# Reading the interface of a minibinder against a DUF86 domain-containing protein

The starting design was a 74-residue minibinder that laid its second and third helices, and the loop after them, against a helical face of a DUF86 domain-containing protein. All structures and outcomes here are computed predictions rather than measurements, and real binding may differ.

Target sequence: MDEDRLKRYWDKINLVSRRSNEIKRWTAMQPDDFITDEKTKLATYKAFQEIVEACMDMVAMICKDSKIPPKDDYTNIDLLGNIISFKNMKKTLIEANGLRNRLVHRYNTTDDLLAFESIKEILPGISKFIEGVKKWIRQTLKE

Starting binder sequence: GLSKEEVAEIVREVLGDSDDAELFIDVMEAFMPENVTAEQMAALFTMIFSGFENFPELKEEFIKKFEEKEKKNQ

Along binder helix 2, L23 rested against target W10, K134 and R138, while D26 formed salt bridges with target R138 and K142. Binder V27 and F31 covered target L6 and L141, with F31 also reaching target D2 and E3. From helix 3, M47 lay against target L6 and K7, and I48 against target W10. Binder S50 and the backbones of M47 and G51 hydrogen-bonded to target N14. Further along the loop, E53 met target N21 and paired with target R25.

## 1. E22Q/G51H

Against the target, the E22Q/G51H form was predicted to perform worse than the starting design. In the loop, H51 still hydrogen-bonded to target N14 and reached target S17, but binder E53 lost touch with target N21. On helix 2, Q22 leaned on target R138, which the glutamate had only grazed, and A30 met target L141. A side chain in place of glycine may have displaced the loop enough to outweigh these gains.

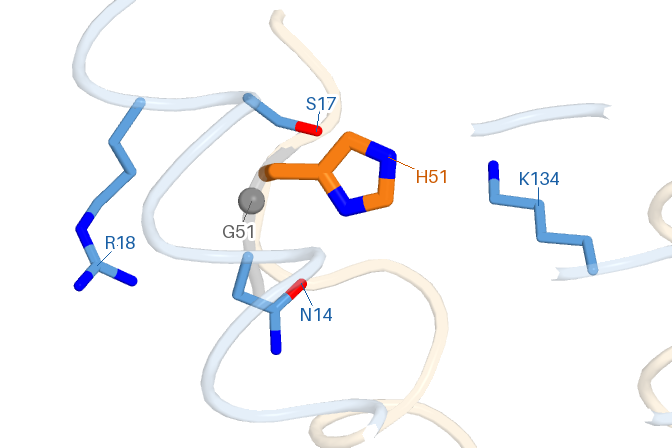
G51H near target N14, S17 and R18, with the old side chain in gray, the new one in orange and target residues in blue. Only one of the repeated predictions is pictured each time, with dashes for its possible hydrogen bonds; the text goes by what most predictions agree on, which may be fewer bonds.

## 2. F31W/F49E

With F31W/F49E introduced, the computed verdict for binding was severe impairment. On helix 2, W31 kept target D2, E3 and L6 but lost L141, suggesting that the larger ring fitted poorly. On helix 3, F49 had scarcely reached target N14, whereas E49 bonded to it through the backbone and formed a salt bridge with target R18. However, binder G51 lost its bond to target N14, and binder E53 left target N21. The starting design remained the running best.

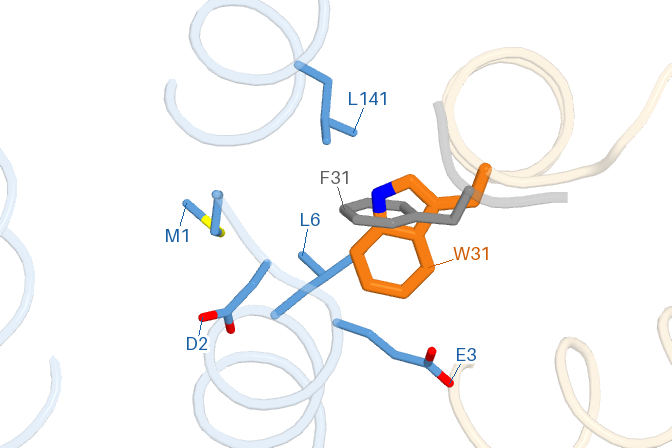
F31W beside target D2, E3, L6 and L141.

## 3. F31L/M32Y

In the F31L/M32Y variant, predicted recognition of the target was better. L31 kept target E3 and L6 while giving up D2 and L141. In the adjoining loop, Y32 brushed target E3, where methionine had made no lasting contact. Binder V27 now reached target W10, and A30 met target L141, so the smaller leucine may have let helix 2 settle more snugly, although neither mutation was tested alone. Both were carried forward as the running best.

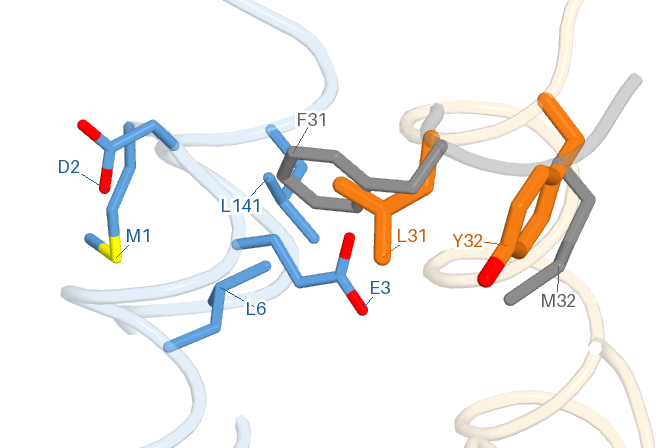
F31L/M32Y beside target D2, E3, L6 and L141.

## 4. Y32H/S50K

The binder carrying Y32H/S50K underperformed the running best in modelled binding. H32 lost the faint contact with target E3. K50 gained a salt bridge with target D11, but sat near the like charge of target K7 and touched target N14 without serine's hydrogen bond. That loss and the repulsion plausibly cost more than the new ion pair returned.

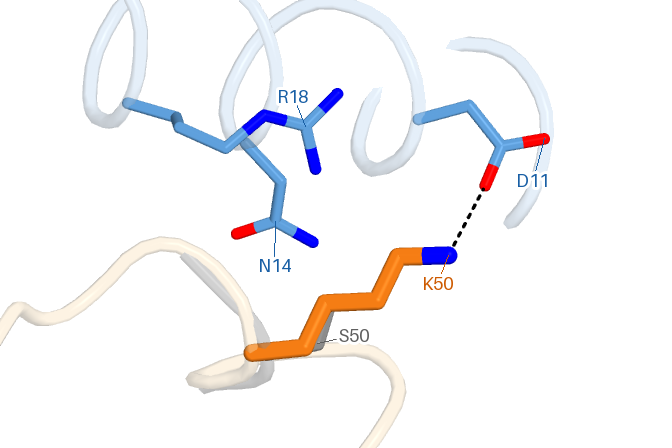
S50K with target D11, N14 and R18.

## 5. L23F/D26R

Once L23F/D26R was in place, the binder was expected to hold the target far more loosely. No reliable placement emerged, so the new contacts could not be read. Arginine put a positive charge where D26 had paired with target R138 and K142, a likely source of repulsion. Phenylalanine may also have crowded leucine's site beside target W10.

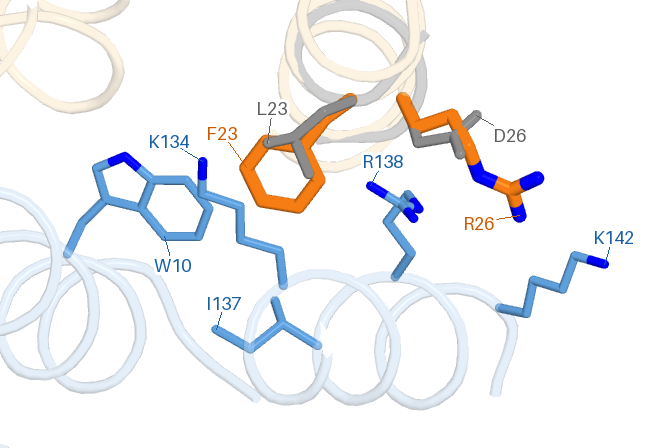
L23F/D26R with target W10, K134, R138 and K142.

## 6. A30V/I48P

Calculations indicated that A30V/I48P strongly disfavored complex formation. Binder A30 had touched target L141 and I48 had touched target W10, but this variant could not be positioned with any certainty. Proline lacks the amide hydrogen that a helix uses for its internal bonding and may have distorted helix 3. The valine's share remained unclear.

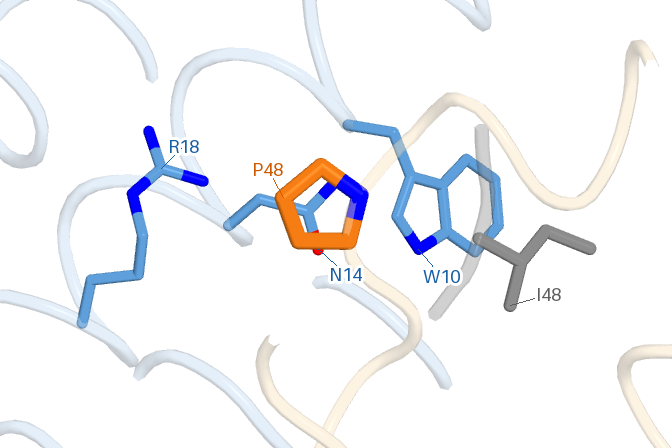
I48P laid onto the earlier design's pose, near target W10, N14 and R18.

## 7. L31P/I48V

The L31P/I48V form was predicted to perform far worse against the target than the running best. Where leucine had covered target E3 and L6, P31 only skimmed L6. V48 still met target W10, and binder Y32 gained a hydrogen bond to target E3. Lost nonpolar contact and strain at the end of helix 2 seemed the likeliest causes, though the shorter valine may have contributed.

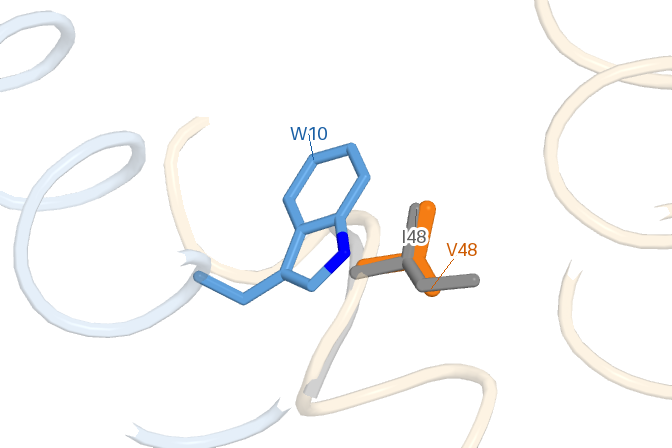
I48V beside target W10.

## 8. T46I/E53L

For T46I/E53L, the computed verdict was impaired binding. Position 46 on helix 3 stayed at the fringe of target N14 with either side chain. In the loop, L53 preserved the contact with target N21 but could not replace glutamate's salt bridge to target R25, suggesting that the charge was useful there.

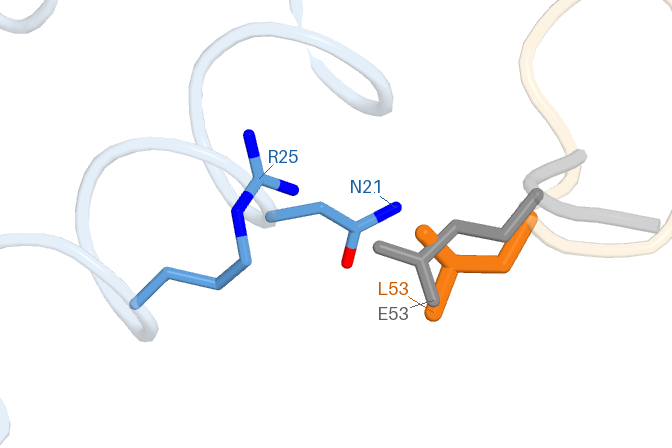
E53L with target N21 and R25.

## 9. M47F/S50F

In the M47F/S50F variant, modelled recognition of the target was far poorer, and no trustworthy arrangement of the complex emerged. In the running best, flexible M47 lay across target L6, K7 and W10, a surface that a rigid ring might follow less easily. F50 also lacked the hydroxyl with which serine could bond to target N14.

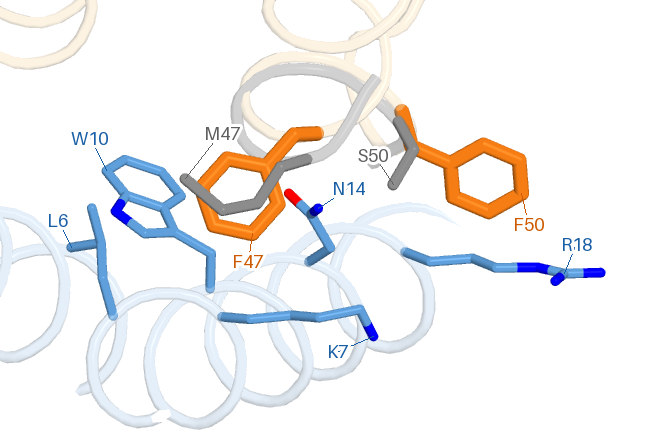
M47F/S50F with target L6, K7, W10 and N14.

## 10. D20E/L23Y

Carrying D20E/L23Y, the binder fell short of the running best in predicted binding. On helix 2, E20 lost aspartate's marginal contact with target K134. Y23 kept all of leucine's partners and added a hydrogen bond to the backbone of target K134. Yet binder V27, L31 and G51 lost their links to target W10, E3 and N14, respectively, as though accommodating the ring had shifted the whole binder.

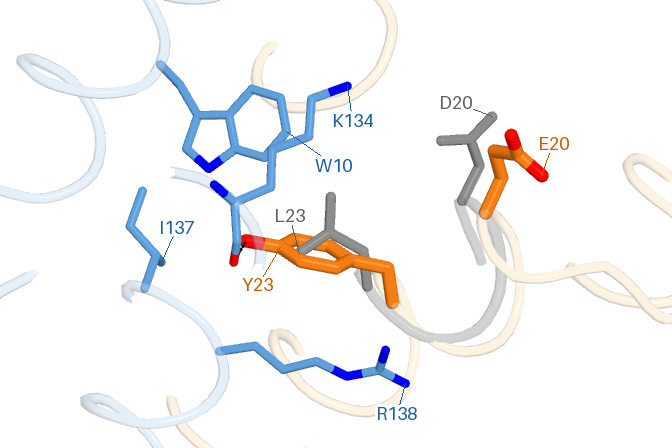
D20E/L23Y with target W10, K134 and R138.

## 11. L23G/A30M

With L23G/A30M in place, the binder was expected to bind more loosely. G23 retained only a trace of contact with target R138, and both it and binder V27 lost target W10. M30 reached target M1 as well as L141, while binder D20 paired with target K134 close to the like charge of target E131. Uncovering the tryptophan and putting a flexible glycine in helix 2 probably outweighed the additions.

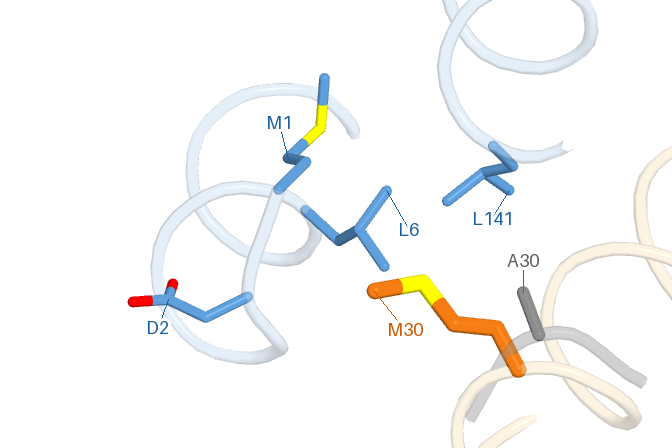
A30M near target M1, L6 and L141.

## 12. E22I/L31E

By calculation, E22I/L31E greatly disfavored association with the target. I22 remained as peripheral to target R138 as the glutamate had been. E31 touched target L6 but no longer E3, and binder V27 slipped off target W10. A carboxylate was probably a poor match for a site bordered by a leucine and an acidic residue.

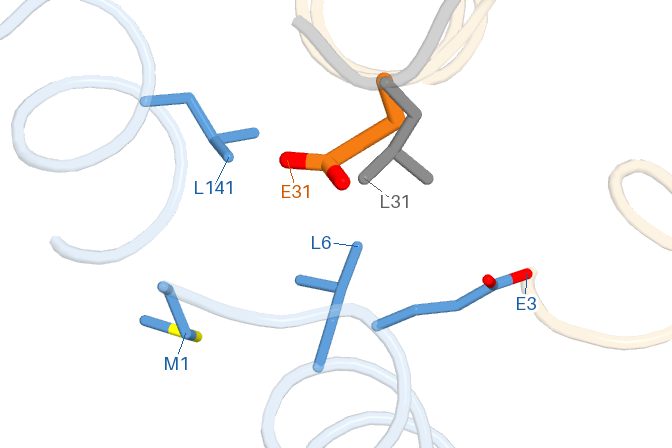
L31E near target E3, L6 and L141.

## 13. D26N/M47F

Against the target, the D26N/M47F form was predicted to fare far worse than the running best. Its binding geometry was too uncertain to interpret. Asparagine preserved the size of D26 but removed the charge that had complemented target R138 and K142. Phenylalanine again replaced the methionine spanning target L6, K7 and W10, so either mutation, or both, could have been responsible.

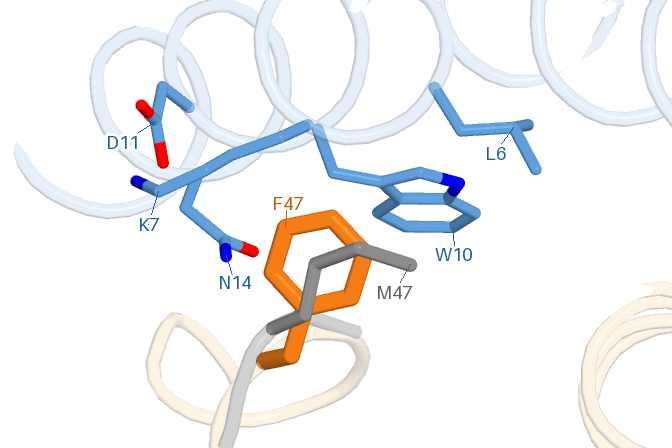
M47F with target L6, K7, W10 and N14.

## 14. A30I/G51P

When A30I/G51P was introduced, the modelled verdict for binding was a large impairment. I30 still touched target L141, but binder V27 lost both target W10 and L141, perhaps because the added bulk propped helix 2 away. P51 lay against target N14 and S17, yet the hydrogen bonds from binder positions 50 and 51 to that asparagine were gone, consistent with proline reshaping the loop.

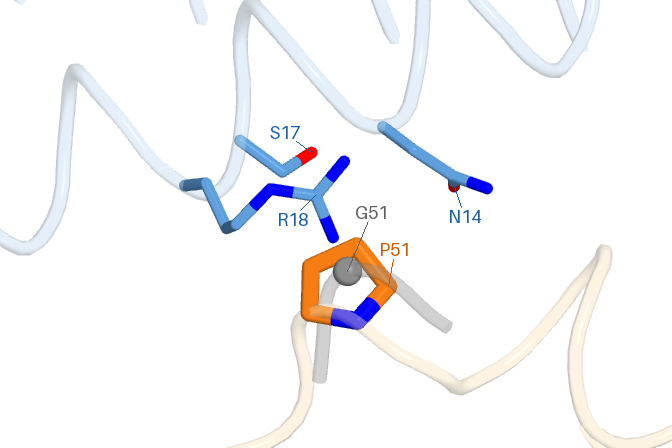
G51P near target N14, S17 and R18.

## 15. L23T/I48M

In the L23T/I48M variant, computed recognition of the target was better. T23 kept target W10 and R138 but released K134, which formed a salt bridge with binder D20. That came with binder D19 and D20 lying near the like charge of target E131. On helix 3, M48 still lay against target W10 and added a backbone hydrogen bond to it. A smaller residue on one helix and a more flexible one on the other may together have improved the fit around the tryptophan. This variant became the running best.

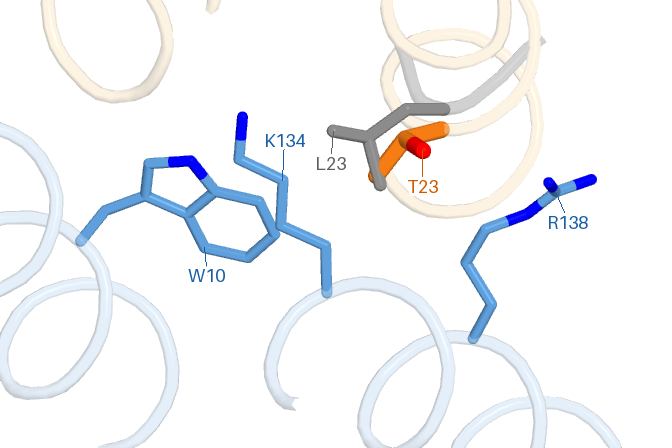
L23T with target W10, K134 and R138.

## 16. A30W/M48N

The binder carrying A30W/M48N fell far below the new running best in predicted binding, with no dependable docking position. Tryptophan may have been too large for alanine's place against target L141. The short, polar asparagine was also unlikely to reproduce methionine's contact with the ring of target W10.

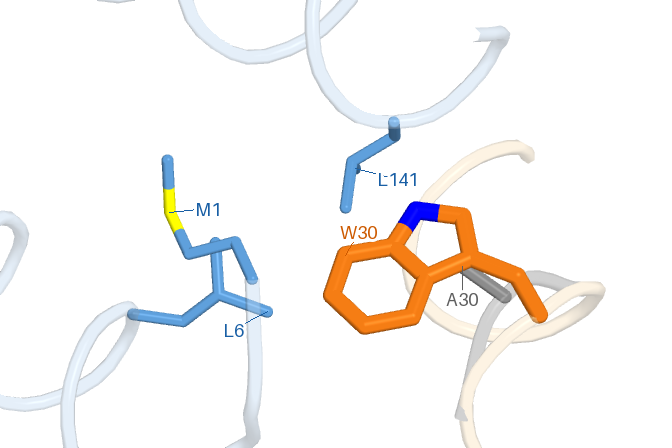
A30W laid onto the earlier design's pose, near target M1, L6 and L141.

## 17. L31P/S50E

Once L31P/S50E was made, the binder was expected to grip the target much more loosely. P31 kept neither of leucine's contacts with target E3 and L6. E50 touched target N14 without serine's hydrogen bond and approached the like charge of target D11, while binder G51 also lost its bond to target N14. Both ends of the interface appeared to suffer.

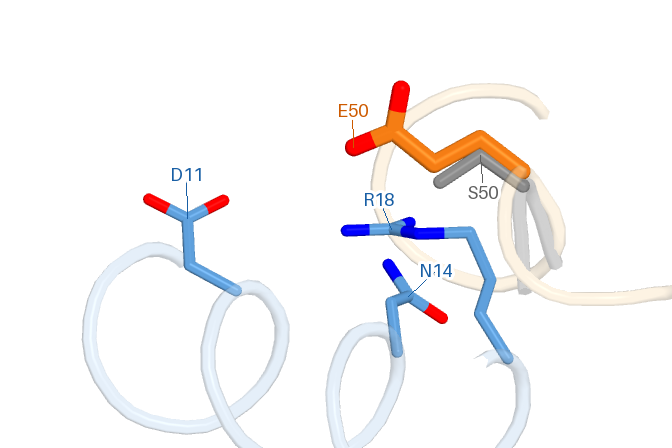
S50E with target D11, N14 and R18.

## The final design and what the target wants

The best design overall was variant 15, carrying L23T/F31L/M32Y/I48M relative to the start. It was predicted to bind far better than the starting design, and its interface was modelled with confidence.

Final binder sequence: GLSKEEVAEIVREVLGDSDDAETFIDVMEALYPENVTAEQMAALFTMMFSGFENFPELKEEFIKKFEEKEKKNQ

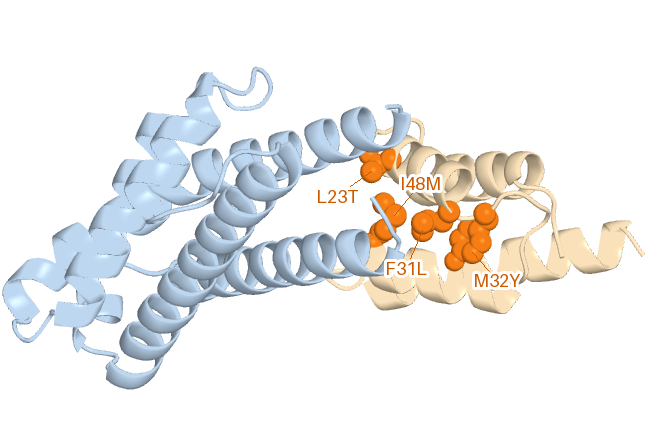
The final complex, with the target in pale blue, the binder in pale orange and side chains that differ from the start as orange spheres.

The predictions favored a snug, largely nonpolar surface over target L6, W10 and L141. On binder helix 2, that meant a modest side chain such as threonine at 23, valine at 27, a small alanine at 30 and leucine at 31. On helix 3, it meant flexible methionines at 47 and 48 against target W10. Around this core, they favored small loop residues, S50 and G51, hydrogen-bonding to target N14, and acidic residues facing basic ones: binder D26 with target R138 and K142, binder E53 with target R25, and possibly binder D20 with target K134.

The predictions disfavored variants with proline at binder positions 31, 48 or 51, added bulk at 30 or 51, aromatic rings at 23 or 47, glycine at 23, tryptophan or glutamate at 31, a large or charged residue at 50, or loss of the negative charge at 26 or 53. Because mutations always came in pairs, each of these preferences is an inference. Across the variants, a new salt bridge or hydrogen bond did not pay when existing contacts around target W10 or N14 were lost along with it.